User: A phenylalanine sits on a loop amid the helices of a site on my target, an HPt domain-containing protein from Campylobacterota. How does my nanobody meet this site?

Target sequence: MGTLMKESLDIAAEKFKSFGFNEEQINQLLATGKRDLEQEIEKLKTLLAEDSFNHEKINQSLHAIKGLLYNLGNNEAGDIMAELKNNQDSSEQINKIKKTLNL

Starting nanobody: EVQLVESGGGLVQPGGSLRLSCAASGFSDDDYISYWVRQAPGKGLEWVATIFQVWGLIYYVDSVKGRFTISRDNAKKSLYLQMNSLRAEDTAVYYCAREGSYYDSSGYYHGPGVYRGQGTLVTVSS

Folding the sequences together gives this model.
Amino acid sequence: MGTLMKESLDIAAEKFKSFGFNEEQINQLLATGKRDLEQEIEKLKTLLAEDSFNHEKINQSLHAIKGLLYNLGNNEAGDIMAELKNNQDSSEQINKIKKTLNL
Amino acid sequence: EVQLVESGGGLVQPGGSLRLSCAASGFSDDDYISYWVRQAPGKGLEWVATIFQVWGLIYYVDSVKGRFTISRDNAKKSLYLQMNSLRAEDTAVYYCAREGSYYDSSGYYHGPGVYRGQGTLVTVSS
């Protein structure tokens, strides 16, 4: 979890610098991205802690996390989320999600 | 096949206005970063404006702040740049760009890459 966040923010800082954004703009984007990614991961944790999995909501959460990771430039992690979202074996999907997010 | 097509460029007098449009097709998601860059004659690419639709954040290069407005219409899959109070130094080829992903004709997923259109020429001259 912390490793995914740290890696994503490090990648994002370099990406936004390459756009030519100033330091204040980069810091604002990093803070916004961190807040939103944390919130979406917490939503997913809540969904995964339920006695009965709502697979539709879990897939929606994975879609949101994928988009945030892509916006931050962590394309490798975003691609993993995209694969997990499209996995048809729900039991296998849940196990892979927990491993990826260290839950 | 992904495609970005710019339109709306032309010749305009200083102080005038133009609205550039960029139509996107073939992308799998609409949540990625969209932006405009420009290239003045004999110069390199200069970033102009970026919209992070997911976060509602918009940034401009200092030289266009207060004069240019970037916007998106998700239903039309279009990006716009409203350019007001144009100056001679705004003369450039303007390219729309976005990050995006798509599925090719084989069904293979291509994760995010940076895509840029062919450009549209804006000339600001008396």

Advisor: All structures and effects here are expectations from a structure prediction model, and real binding may differ. Numbering runs sequentially along each chain, with no antibody scheme.

That phenylalanine is target F21, and binder W47, T50, F52 and Y59 gather around it. Nearby, binder W55 lies against the helices, while binder D29 and E99 form salt bridges with target K66 and K15. Each step builds on the best design so far and is compared with it.

User: F52S in the binder: good idea or bad idea for binding?

Advisor: Bad idea; predicted binding drops sharply. In CDR2, F52 rests against a hydrophobic cluster of target F16, F21 and L29. Serine is probably too small and polar to cover it, and the variant has no reliable pose.

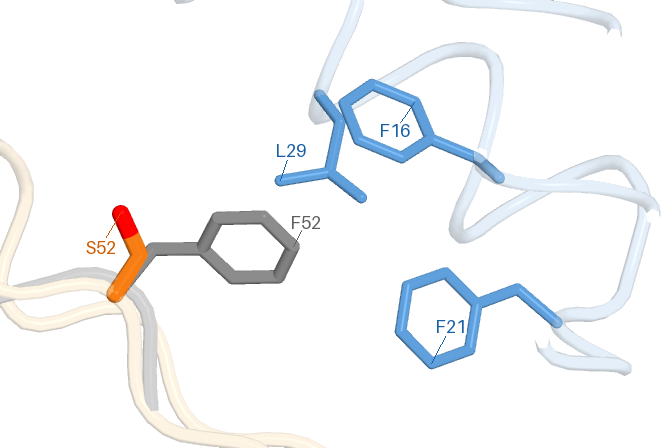
F52S beside target F16, F21 and L29, with the old side chain gray, the new one orange and target residues blue. Only one of the repeated predictions is pictured each time, with dashes for its possible hydrogen bonds; the text follows the consensus of the predictions, so the two can differ.

User: I'm planning to introduce W55Q. What happens to binding?

Advisor: Binding is expected to decrease greatly. This CDR2 tryptophan spans target F16, L29, T32, G33, L68, N71 and L72 and hydrogen bonds to D36. Glutamine can donate a hydrogen bond but lacks the broad ring, which may be why no dependable complex emerges.

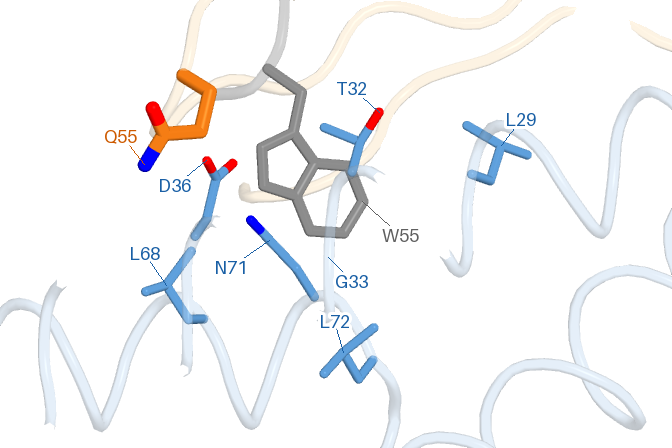
W55Q with target L29, T32, D36, L68 and their neighbours.

User: After I33F, how well does this binder bind?

Advisor: Less well than before, the model suggests. I33 in CDR1 touches target F19 and N71. Phenylalanine is also hydrophobic, but its rigid ring may not fit there, and the binder's placement becomes uncertain.

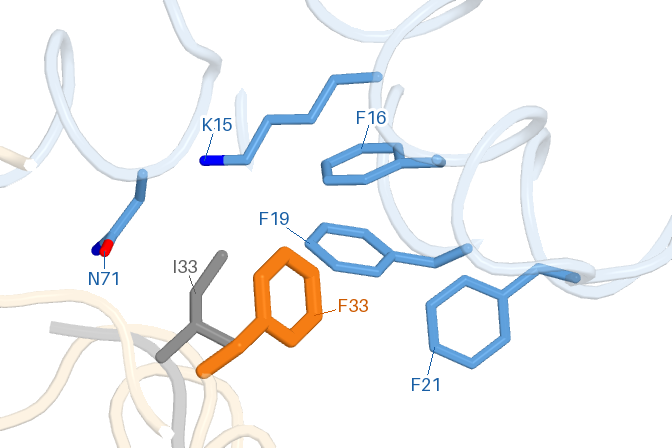
I33F amid target K15, F16, F19, F21 and N71.

User: Is V54I a good or bad idea?

Advisor: Good idea; predicted affinity rises a lot. The CDR2 valine only grazes target L68 and N71, whereas isoleucine settles against both and reaches G67. Its extra carbon plausibly fills a gap beside the helix. This becomes the best design so far.

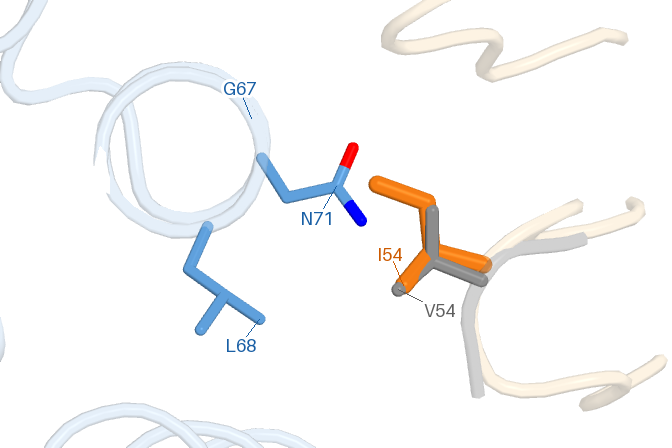
V54I next to target G67, L68 and N71.

User: What happens if I introduce I33A and E99M together?

Advisor: Modelled binding falls steeply, and no trustworthy pose remains. Alanine shortens a side chain that touches target N71, and methionine removes the CDR3 charge that pairs with target K15. Either loss could matter, and this step cannot separate them.

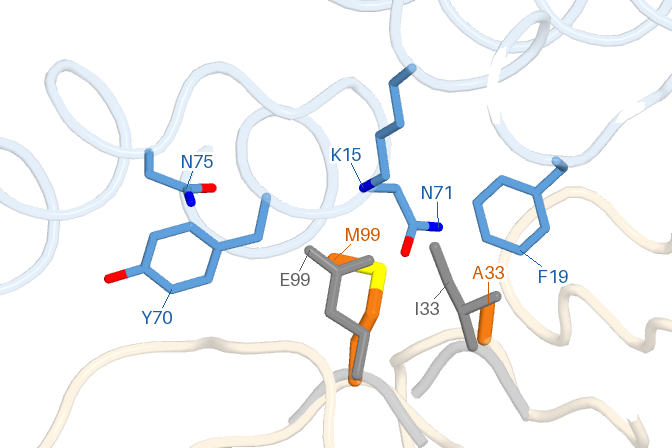
I33A and E99M with target K15, F19, Y70, N71 and N75.

User: How well does it bind after Y59N?

Advisor: Far less well, by prediction. Y59 in CDR2 lies across target F21, Q25, Q28 and L29 and hydrogen bonds to Q28. Asparagine keeps F21 and bonds to the backbone of target G20, while several contacts elsewhere rearrange. The new bond apparently cannot replace the ring's coverage.

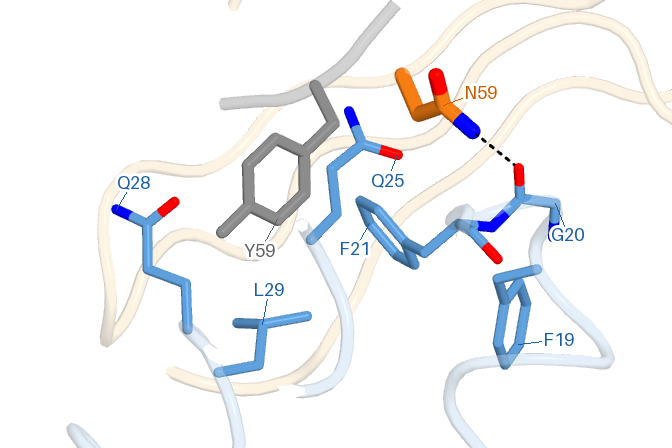
Y59N near target G20, F21, Q25, Q28 and L29.

User: Y35F with E99Q: good idea or bad?

Advisor: Bad idea; computed binding drops. Binder position 35 still touches target F19, but the salt bridge to target K15 gives way to hydrogen bonds with K15 and the backbone of target Y70. Binder Y59 also loses its bond to target Q28. The missing charge is a plausible cause, though the missing hydroxyl may contribute.

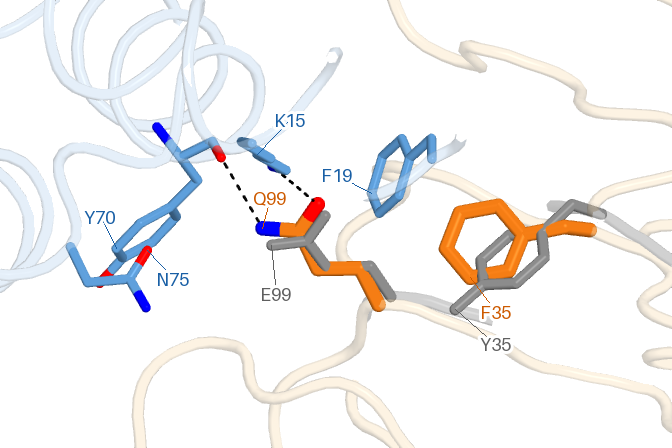
Y35F and E99Q with target K15, F19, Y70 and N75.

User: I'm planning Y108N and Y109F. What happens to binding?

Advisor: Binding is predicted to increase. In CDR3, position 108 makes no lasting target contact with either side chain, and position 109 lies against target Y70 and A82 with either ring. The contacts don't explain the gain or show which substitution supplies it. Both carry forward alongside V54I.

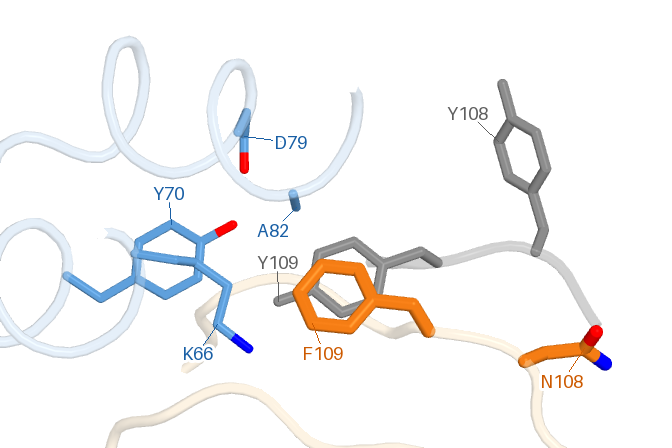
Y108N and Y109F with target K66, Y70, D79 and A82.

User: After W55Y and L57F, how well does it bind?

Advisor: Much less well in the model. Tyrosine keeps only target T32 from the tryptophan's broad footprint and loses the bond to D36. Binder position 57 adds target L29 to its Q28 contact, but the pose shifts, and binder F52, I54 and Y59 each give up an interaction. An aromatic ring alone may not suffice at 55, although L57F could share the blame.

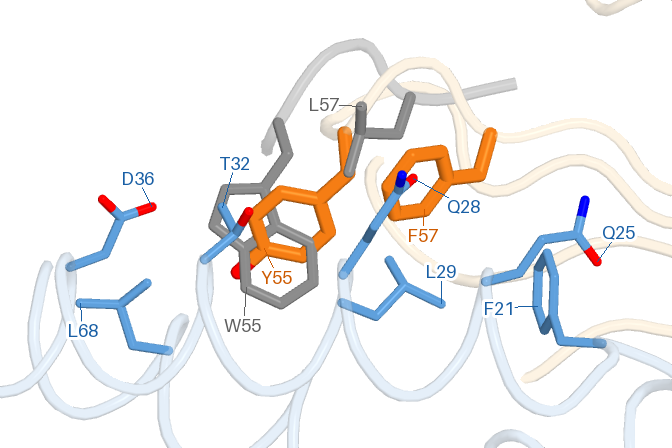
W55Y and L57F near target Q28, L29, T32, D36 and L68.

User: Is T50M plus Y59H a good or bad idea?

Advisor: Bad idea; expected affinity drops a long way. Methionine in CDR2 reaches target F19 as well as F21, but histidine keeps only F21, giving up Q25, Q28 and L29. That resembles Y59N, so lost coverage is a reasonable explanation, though neither substitution is isolated.

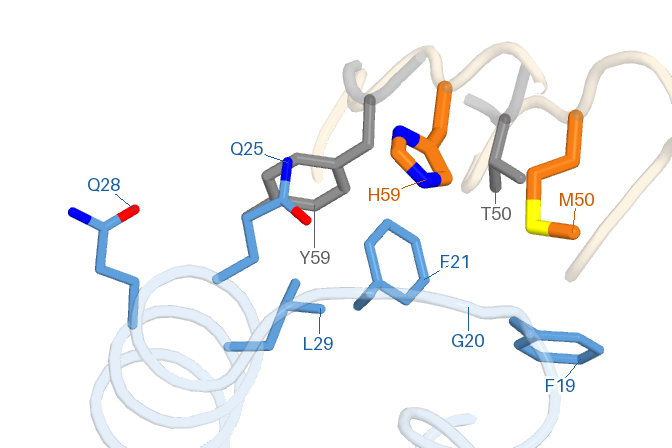
T50M and Y59H beside target F19, F21, Q25, Q28 and L29.

User: Suppose I introduce F52R. What happens?

Advisor: Predicted binding decreases severely, with no convincing placement of the binder. Arginine is large, yet it would bring a charge into the cluster of target F16, F21 and L29. Taken with F52S, this suggests that the spot needs hydrophobic surface as well as size.

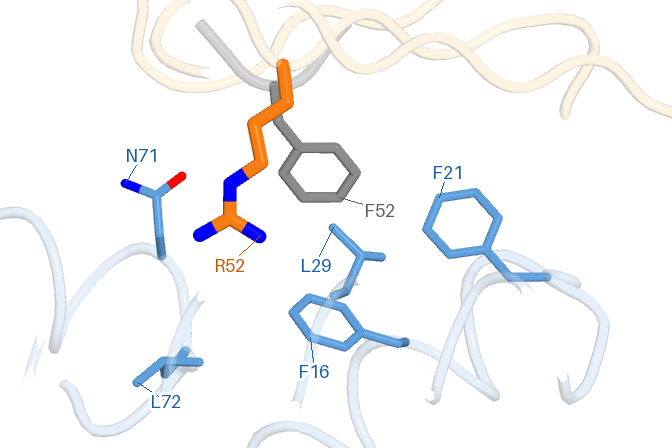
F52R among target F16, F21, L29, N71 and L72.

User: How well does the binder do after Y32D?

Advisor: It is expected to bind better than before. This CDR1 position only brushes target N71, whether tyrosine or aspartate, so the contacts leave the gain unexplained. Y32D joins the best design so far.

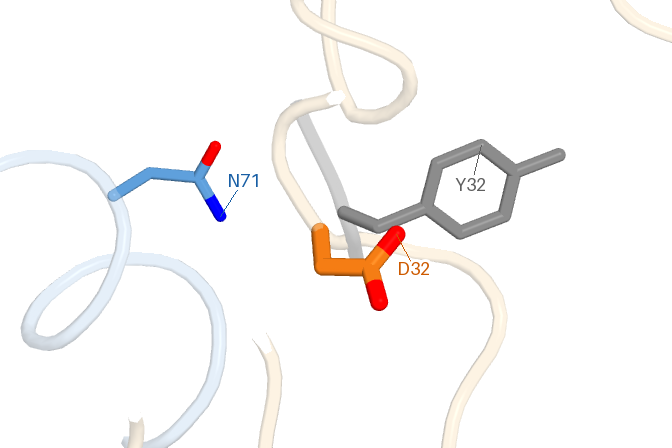
Y32D beside target N71.

User: I33R and S101R: good idea or bad?

Advisor: Bad idea; modelled binding plunges and the pose is unresolved. Beforehand, I33 touches target N71, and S101 in CDR3 skims target Y70. Long, positive side chains might crowd this area or repel target K15, but their separate effects are unknown.

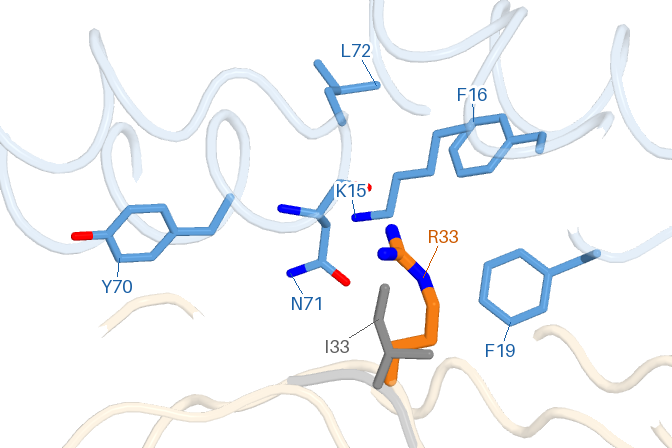
I33R with target K15, F16, F19, Y70, N71 and L72.

User: I'm planning W55N. What does binding do?

Advisor: It decreases heavily in the prediction, which offers no reliable pose. Asparagine is unlikely to stretch from target L29 to L68 and L72 while bonding to D36, as tryptophan does. As with glutamine, a polar amide seems a poor stand-in for the ring.

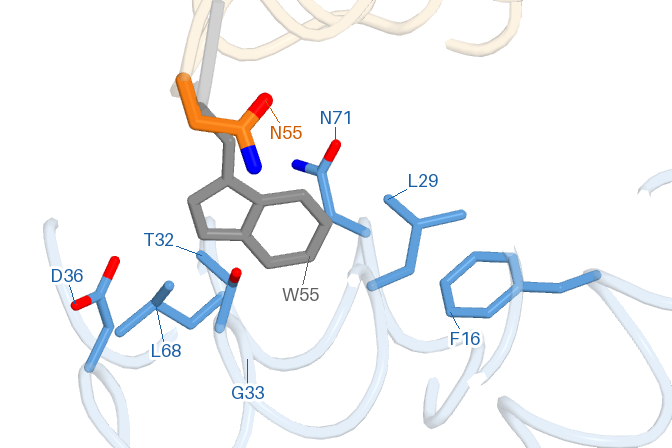
W55N near target F16, L29, T32, D36, L68 and N71.

User: After D32E and F52R, how well does it bind?

Advisor: Far less well, according to the model, which cannot place it with confidence. Binder D32 has only a glancing contact with target N71, whereas F52 covers target F16, F21 and L29. F52R is very damaging alone, so this step says little about glutamate at 32.

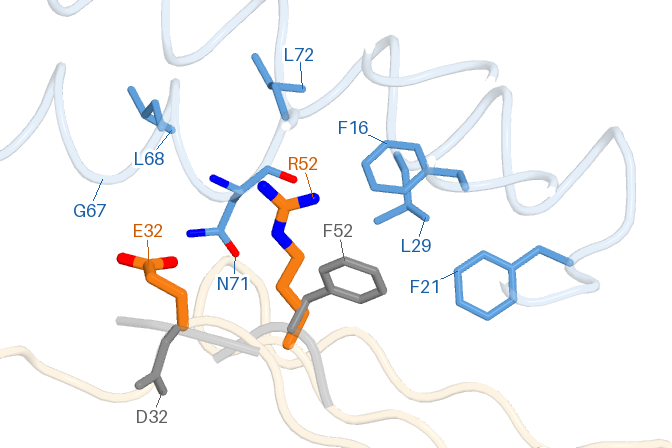
D32E and F52R with target F16, F21, L29 and N71.

User: Would Y35T with F52V be a good or bad idea?

Advisor: Bad idea; computed affinity falls sharply. Threonine still touches target F19, but valine keeps only target L29 and loses F16 and F21. Binder I33 and W55 also come away from target N71. Valine is hydrophobic but probably too short, though Y35T may add to the loss.

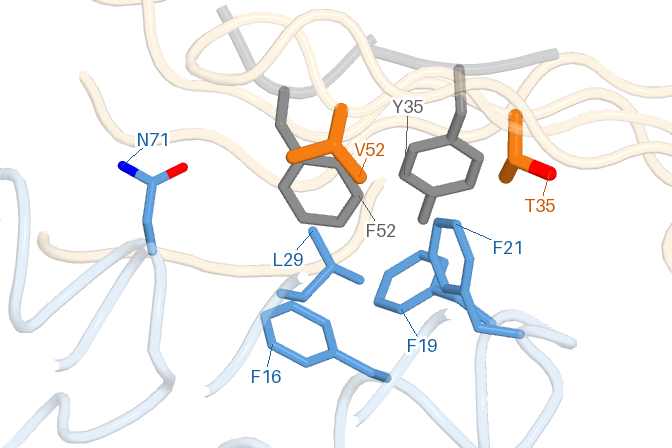
Y35T and F52V amid target F16, F19, F21, L29 and N71.

User: What happens to binding if I introduce Y59F and E99R?

Advisor: A large decrease is predicted. Phenylalanine preserves the ring's packing but cannot hydrogen bond to target Q28. Arginine bonds to target N75, yet sets a positive charge beside K15 in place of the salt bridge. Repulsion and the lost hydroxyl could both count, and a new salt bridge between binder D30 and target K66 does not make up the difference.

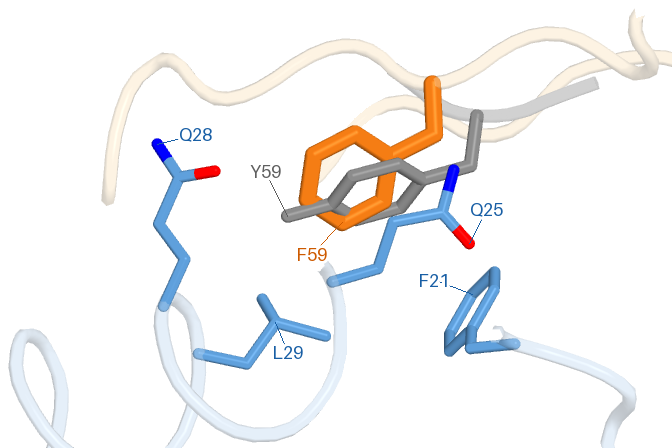
Y59F against target F21, Q25, Q28 and L29.

User: After D32H and F52A, how well does it bind?

Advisor: Much less well is the prediction, with no dependable pose. Alanine removes the ring that meets target F16, F21 and L29, which fits the other losses at 52. Histidine replaces an aspartate that scarcely reaches target N71, and its own effect is unclear.

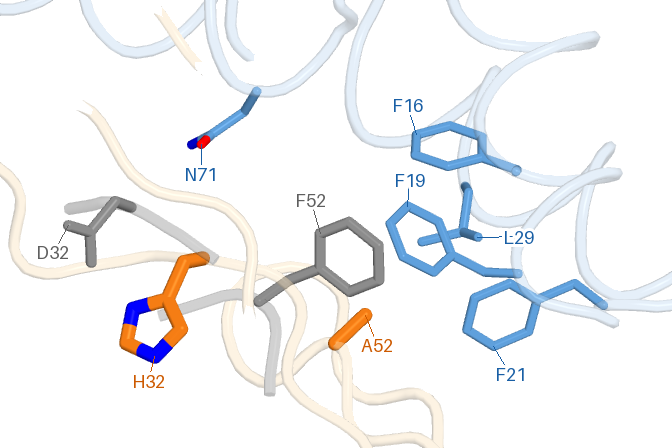
D32H and F52A with target F16, F19, F21, L29 and N71.

User: Which design is best overall?

Advisor: The one carrying Y32D, V54I, Y108N and Y109F. Its complex is modelled with confidence, and it is predicted to bind far better than the start.

Final sequence: EVQLVESGGGLVQPGGSLRLSCAASGFSDDDDISYWVRQAPGKGLEWVATIFQIWGLIYYVDSVKGRFTISRDNAKKSLYLQMNSLRAEDTAVYYCAREGSYYDSSGNFHGPGVYRGQGTLVTVSS

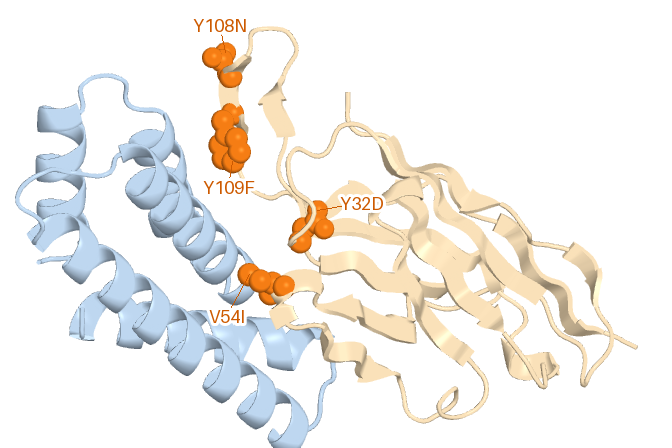
The whole final complex, with the target pale blue, the binder pale orange and the side chains that differ from the start as orange spheres.

User: What does this target want from a binder?

Advisor: The predictions favor a hydrophobic, largely aromatic CDR2. Binder F52 covers target F16, F21 and L29. Binder W55 spans the helices and bonds to target D36, while binder Y59 lies over target F21, Q25 and L29 and bonds to Q28. At binder position 54, isoleucine suits the surface around target G67, L68 and N71 much better than valine.

Around that core, they favor keeping binder I33 against target N71, Y35 against target F19 and a negative charge at 99 facing target K15, although the evidence for 35 and 99 comes from paired substitutions. Aspartate at 32 and the N108 and F109 pair are also preferred, for reasons the contacts don't reveal.

They argue against small or charged residues at 52, smaller polar ones at 55 or 59 and a bulky ring at 33, and probably against a neutral or positive residue opposite target K15.